# Reshaping a nanobody against a PqqD family protein

The target is a PqqD family protein from Candidatus Portnoybacteria: MEKLNSIYRKNPTVVTKKIGDRIIIVPTQQQTNDFESVFSLNDMAAGIWVMIDGQTPLSTIKERIFQTFDVAPKQAHKDLTDFVLRLKGLNMILLC

The starting binder is a nanobody (VHH): EVQLVESGGGLVQAGGSLRLSCVASGITVEDAMIAWYRQPPGNERDWVATIFRSSRRYADSVKGRFTVSRDNAKNTLYLQMNSLEPEDTATYYCWDRRNKIWGQGTLVTVSS

Structure prediction before any mutation:
Amino acid sequence: MEKLNSIYRKNPTVVTKKIGDRIIIVPTQQQTNDFESVFSLNDMAAGIWVMIDGQTPLSTIKERIFQTFDVAPKQAHKDLTDFVLRLKGLNMILLC
Amino acid sequence: EVQLVESGGGLVQAGGSLRLSCVASGITVEDAMIAWYRQPPGNERDWVATIFRSSRRYADSVKGRFTVSRDNAKNTLYLQMNSLEPEDTATYYCWDRRNKIWGQGTLVTVSS
């Protein structure tokens, strides 16, 4: 379970690229447990990815989701926590 | 170096319109997450609107009256303010979420 006061940073082993209108995350090195395909981000995910900066708690990111996208607060919470769990499982973010 | 410069503020009568500009340098507005905030005299800054990619969001107090837009060729964001009311009087700022940079602000005064 993700605590909303947690702060995450991007794993330095991944890079963010823009190809046309697509934002993707690409691993730059292999690990035995890591998923190696590119990870394409929709607009909500891209927005969350921008806000994961090693300084912003998840509670603040959730508020910014509500101010950025047309979603209800409970849906913003669910979308954020689901995405954070996915990024953790793919080793794309690190707890600070 | 990232900079945001607001302009277009002034004195306007209630019911009138103004268009604010936020000119960016050091970033590409097409890719940016930028929000408009306002600070009424003697108060804290309040969120007004956000633009990011295809998404545009507005505070309840300005919905239907304000529109945020982007001109990528001029690297500029706009806030079109219609049906202005005296409570819209504030210094308006744009804010870049990624770089955590504020503009210097532009004052809007709405008279009765």

Numbering is sequential along each chain and follows no antibody scheme. At the site, one target helix offers acidic D43 and a nonpolar patch of A46, G47, V50 and M51. Another presents R64, F66, Q67 and T68, followed by F69 in a loop. The target's strands add K18, R22 and I23, and further loops add D21, D53 and T56.

All structures and binding outcomes here are computed, and none has been measured. Each candidate is made from and compared with the baseline, the best design so far.

## 1. F52S

F52S, in CDR2, is predicted to be severely damaging, so the baseline stays. The binder's phenylalanine lies against target A46, G47, T68 and F69, whereas the serine candidate has no reliable modelled placement. A small polar side chain probably cannot cover this largely nonpolar surface.

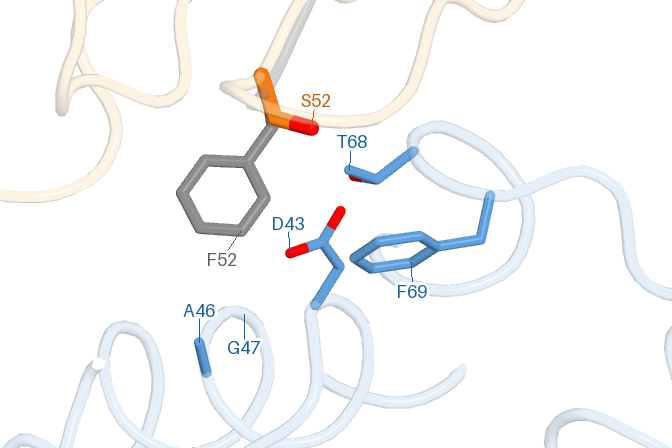
F52S laid onto the baseline pose near target A46, G47, T68 and F69, with the old side chain gray, the new one orange and target residues blue. These views use one predicted model apiece and draw its polar contacts as dashes; the text follows the consensus of the predictions, so the two can differ.

## 2. R53K

With R53K, predicted affinity falls sharply, and the change is dropped. This CDR2 arginine forms a salt bridge with target D43 and a hydrogen bond to the backbone of target D21. Lysine keeps the charge, yet the pose becomes uncertain, suggesting that arginine's reach and forked hydrogen-bonding tip matter.

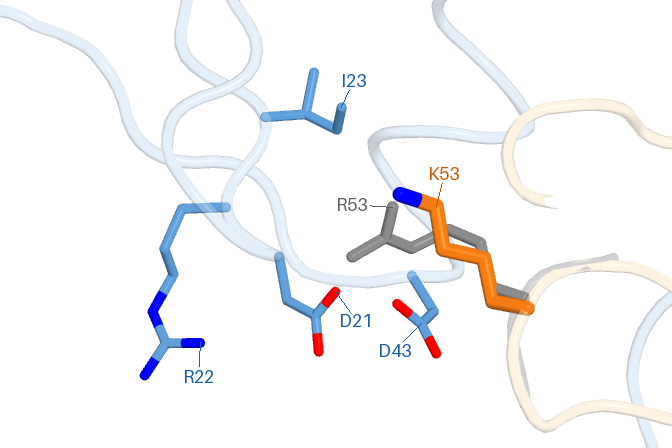
R53K laid onto the baseline pose beside target D21, R22, I23 and D43.

## 3. F52L+S54M+S55K

By the model, F52L+S54M+S55K is far less likely to bind, and it is set aside. In the baseline's CDR2, F52 covers the nonpolar patch, S54 grazes target D43 and S55 rests on target F69. The new contacts cannot be trusted. Losing the aromatic ring may contribute, but the three changes cannot be separated.

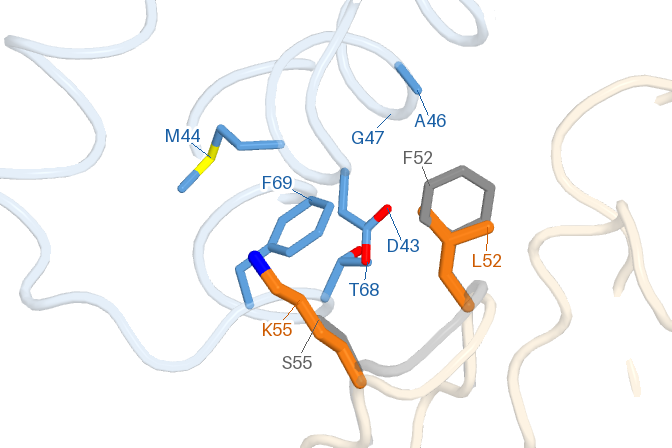
F52L and S55K laid onto the baseline pose near target D43, A46, G47, T68 and F69.

## 4. R57Y

R57Y is predicted to destabilize the complex greatly, so arginine stays. From CDR2, R57 lies along target Q67 through D70 and hydrogen-bonds to the backbone of F66 and F69. No dependable pose emerges with tyrosine, whose rigid ring may be hard to accommodate in this version of the loop.

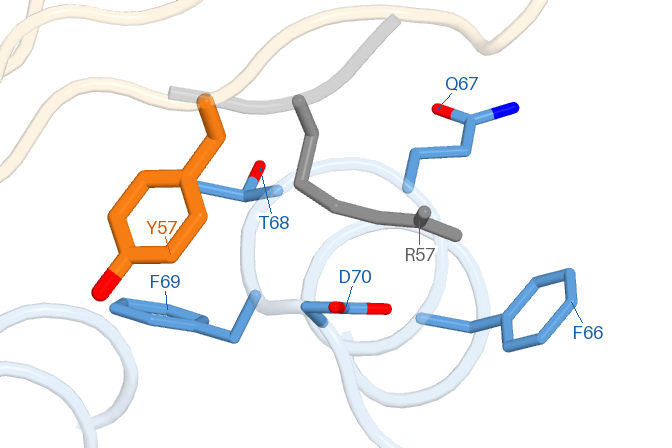
R57Y beside target F66 through D70.

## 5. S54D+R98I

S54D+R98I is predicted to be tolerated but brings no gain, leaving the baseline in place. In CDR3, isoleucine touches target V50 as arginine does, so that contact seems not to need a charge. Binder D54 puts a negative charge near target D43, while binder E30 gains a salt bridge to target K18. These effects may offset each other.

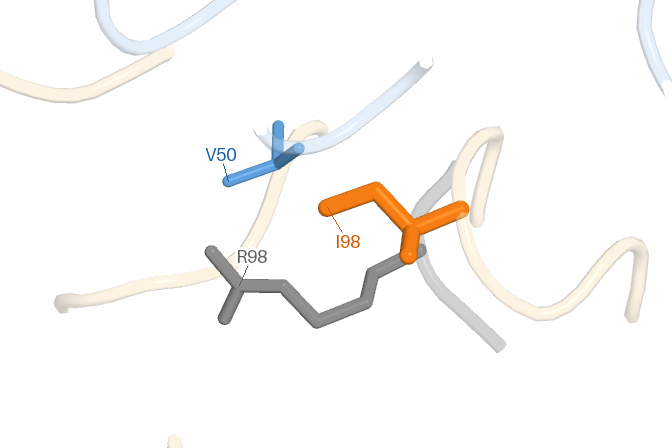
R98I beside target V50.

## 6. D31G+R53Q+S54P

The candidate D31G+R53Q+S54P is predicted to bind much more weakly and is discarded. It removes the charges behind the salt bridges from CDR1's D31 to target K18 and from binder R53 to target D43. Proline also restricts the CDR2 backbone. Any of these could matter, and the pose is too uncertain to show new contacts.

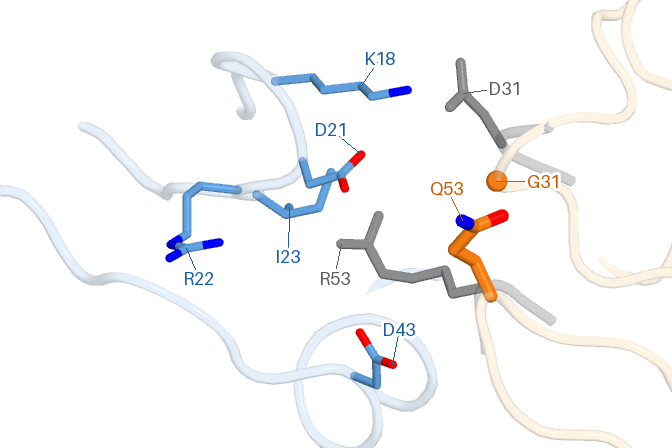
R53Q and D31G laid onto the baseline pose near target K18, D21 and D43.

## 7. R57A+R98Y

Predicted affinity holds about steady with R57A+R98Y, and the baseline is retained. Alanine keeps only the contact with target T68, while binder Y98 still meets target V50. Unless Y98 compensates, R57's hydrogen bonds appear dispensable, which suggests that candidate 4 suffers more from adding the ring than from losing arginine.

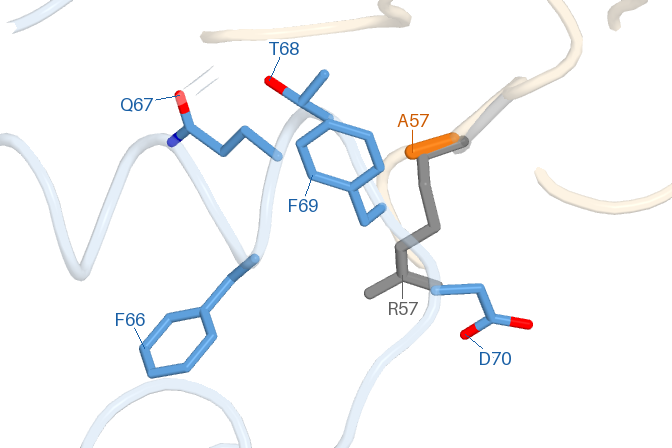
R57A beside target F66 through D70.

## 8. R97Y

R97Y is predicted to be advantageous, and this candidate becomes the baseline. The CDR3 arginine touches target M51 and hydrogen-bonds to T56, but it also sits near the target's positively charged R64. Tyrosine gives up the M51 and T56 contacts and lies against R64. The likely benefit is the exchange of repulsion for packing, since aromatic rings pair well with arginine.

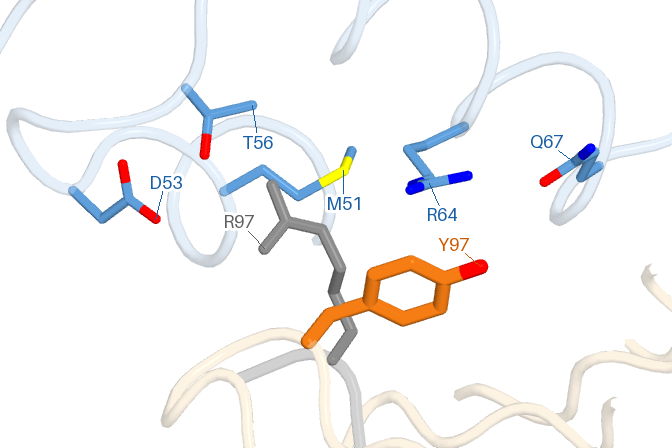
R97Y among target M51, D53, T56, R64 and Q67.

## 9. R57Y

On the baseline carrying Y97, R57Y makes predicted affinity fall steeply and is not kept. Binder R57 now has a salt bridge to target D70 alongside its earlier contacts, and the tyrosine candidate again cannot be placed reliably. The CDR3 change apparently does nothing to accommodate a ring here.

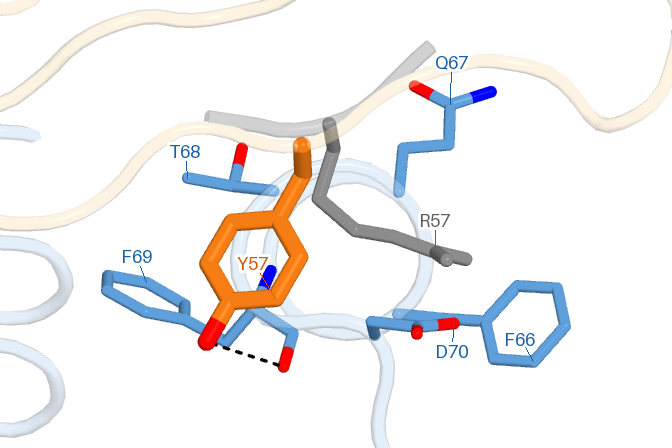
R57Y next to target F66, Q67, T68, F69 and D70.

## 10. T50S

T50S is predicted to bind more weakly, so threonine remains. Either residue at this CDR2 position hydrogen-bonds to the backbone of target Q67 and touches T68. Elsewhere, binder Y97 gains a hydrogen bond to target Q67 and binder K100 loses one to target Q55. These contacts do not clearly explain the decline.

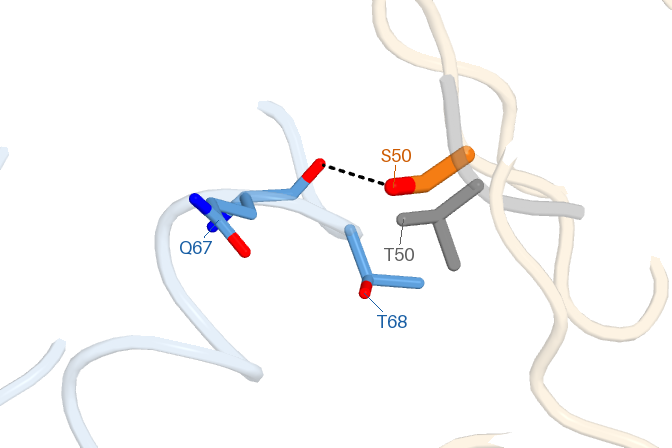
T50S beside target Q67 and T68.

## 11. S54R+R57Y+Y97K

S54R+R57Y+Y97K is predicted to be highly damaging and is rejected. It replaces a serine hydrogen-bonded to target D43, an arginine paired with target D70 and the tyrosine against target R64, and it yields no trustworthy pose. R57Y alone causes a large predicted loss on this baseline, and lysine at 97 may also restore repulsion with R64.

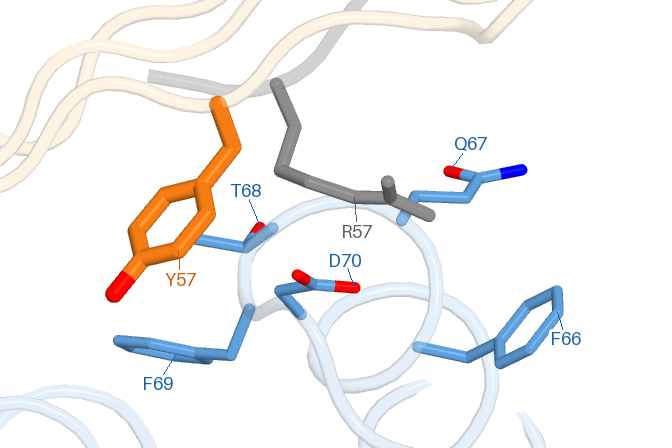
R57Y alongside target F66 through D70.

## 12. S54K+R56Y

Predicted affinity rises with S54K+R56Y, and both CDR2 changes join the baseline. K54 loses serine's hydrogen bond and only brushes target D43, while Y56 grazes target T68 where arginine has no steady contact. Binder F52 loses contact with T68, and binder R57 loses its hydrogen bond to target F69 and its packing against D70. The contacts leave the gain unexplained, although lysine may suit the acidic surroundings of target D21 and D43.

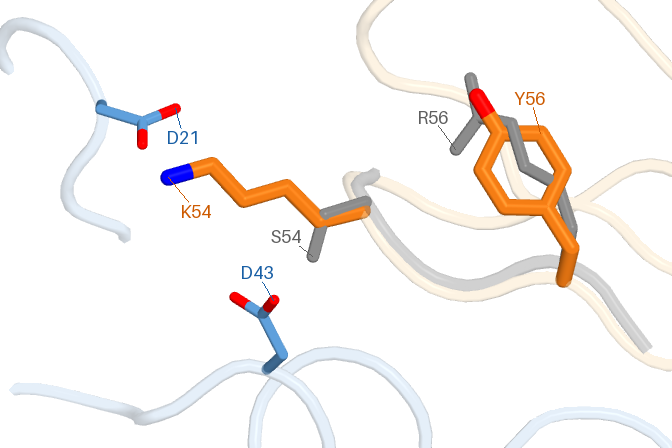
S54K and R56Y with target D21 and D43.

## 13. T50S+W95Q+R98V

T50S+W95Q+R98V is predicted to stabilize the complex, and all three changes carry forward. S50 still touches target T68 but loses the bond to Q67's backbone. In CDR3, V98 maintains contact with target V50, and neither residue at 95 steadily meets the target.

Binder Y97 gains a hydrogen bond to target Q67, while binder R57 shifts its packing from target F69 to F66 and loses the D70 salt bridge. No single change can be credited, and T50S alone is unfavorable on an earlier baseline.

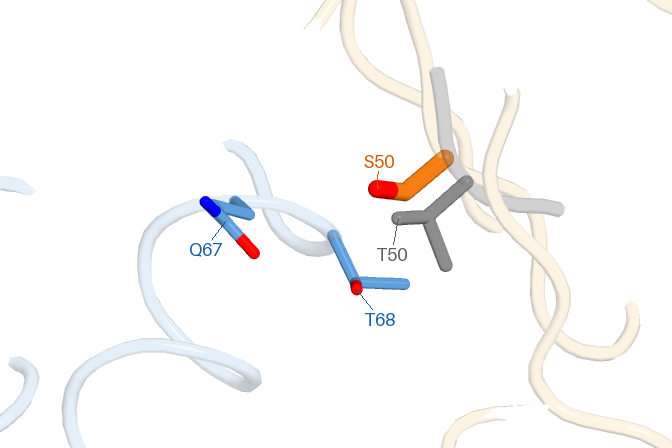
T50S next to target Q67 and T68.

## 14. R57Y

On this baseline, R57Y is predicted to be tolerated, though without a gain it is not adopted. Tyrosine gives up the hydrogen bond to target F66 and lies along Q67 through D70. The intervening changes may have made room for the ring or reduced reliance on arginine. The same substitution can fare very differently as its surroundings change.

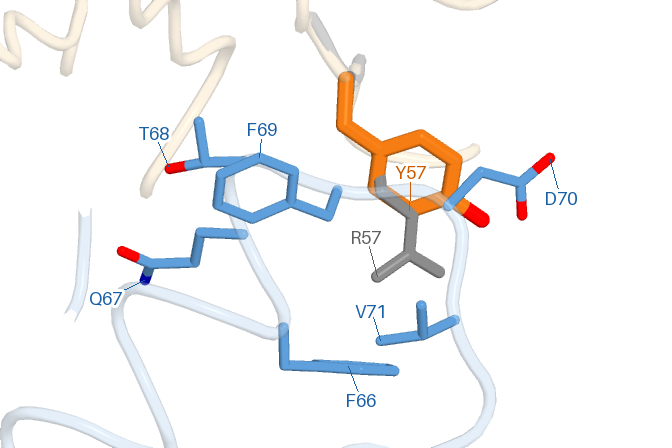
R57Y beside target F66 through V71.

## 15. R53H+V98L+K100Y

R53H+V98L+K100Y is far less likely to bind, by the model, and the baseline stands. H53 hydrogen-bonds to target D43 but lacks arginine's salt bridges to D21 and D43. In CDR3, Y100 keeps a hydrogen bond to target T56 but loses the salt bridge to target D53, while L98 reaches target M51 as well as V50. The lost charge pairs plausibly outweigh the added contacts, though no change is isolated.

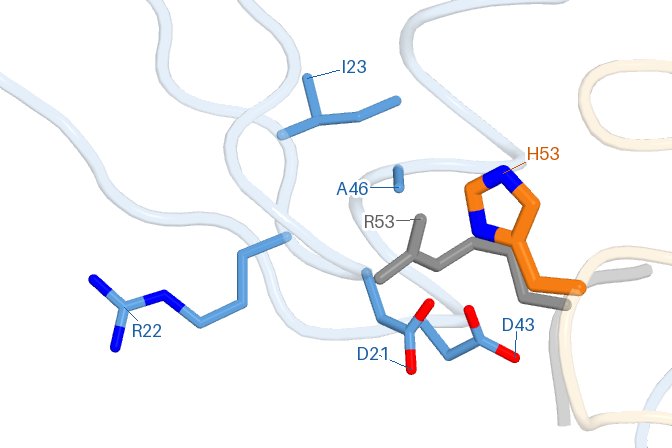
R53H among target D21, R22, I23, D43 and A46.

## 16. D31R+R57G

With D31R+R57G, predicted affinity falls, and neither change is kept. R31 places a positive charge beside target K18, where aspartate forms a salt bridge. G57 only skims target Q67 and T68, and binder R53 and K54 both lose salt bridges to target D21. Charge repulsion and a more flexible CDR2 could each contribute.

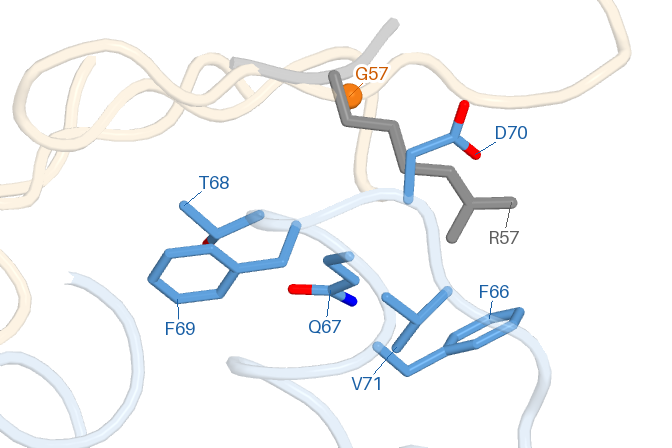
R57G beside target F66 through V71.

## 17. Y97R

The reversion Y97R is predicted to destabilize the complex greatly, so tyrosine stays. Arginine preserves both the hydrogen bond to target Q67 and the packing against R64, but it brings like charges together again. This supports repulsion as the explanation in candidate 8.

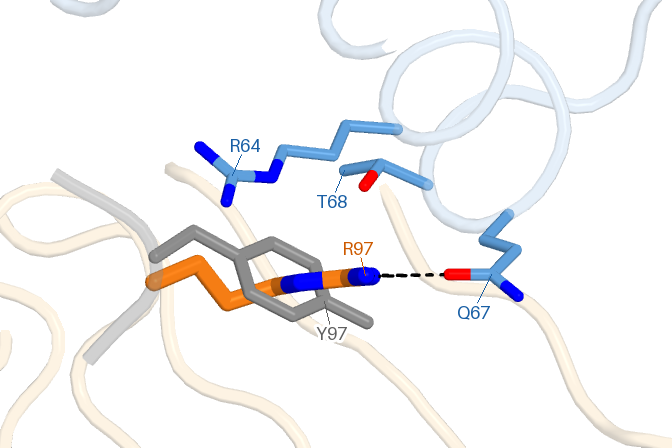
Y97R beside target R64, Q67 and T68.

## What this target wants from a binder

The best design is candidate 13, which carries T50S+S54K+R56Y+W95Q+R97Y+R98V. Its interface is modelled with confidence, and it is predicted to bind far more tightly than the starting nanobody.

Its sequence is: EVQLVESGGGLVQAGGSLRLSCVASGITVEDAMIAWYRQPPGNERDWVASIFRKSYRYADSVKGRFTVSRDNAKNTLYLQMNSLEPEDTATYYCQDYVNKIWGQGTLVTVSS

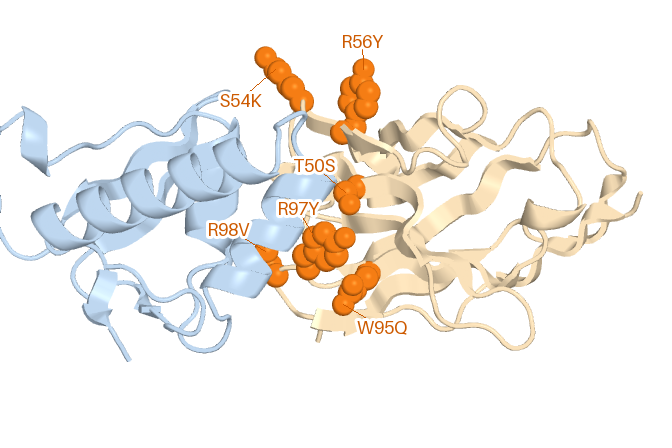
The whole final complex, with the target pale blue, the binder pale orange and side chains that differ from the start as orange spheres.

The predictions favor aromatic F52 over the target's nonpolar patch and arginine at binder position 53, between target D21 and D43. They also favor tyrosine at 97, against target R64 and Q67. Around these, the favored design pairs opposite charges: binder E30 and D31 with target K18, binder K54 with target D21, and binder K100 with target D53. Those pairings are less certain, because none is tested alone.

Binder M33 and W47 supply packing but are never varied. Position 98 reaches target V50 with several kinds of side chain and appears not to need a charge. Arginine remains at 57, where tyrosine is tolerated only after other changes.

The predictions argue against a small polar residue at 52, against replacing R53 even with lysine, and against positive charge facing target R64 or, more tentatively, K18.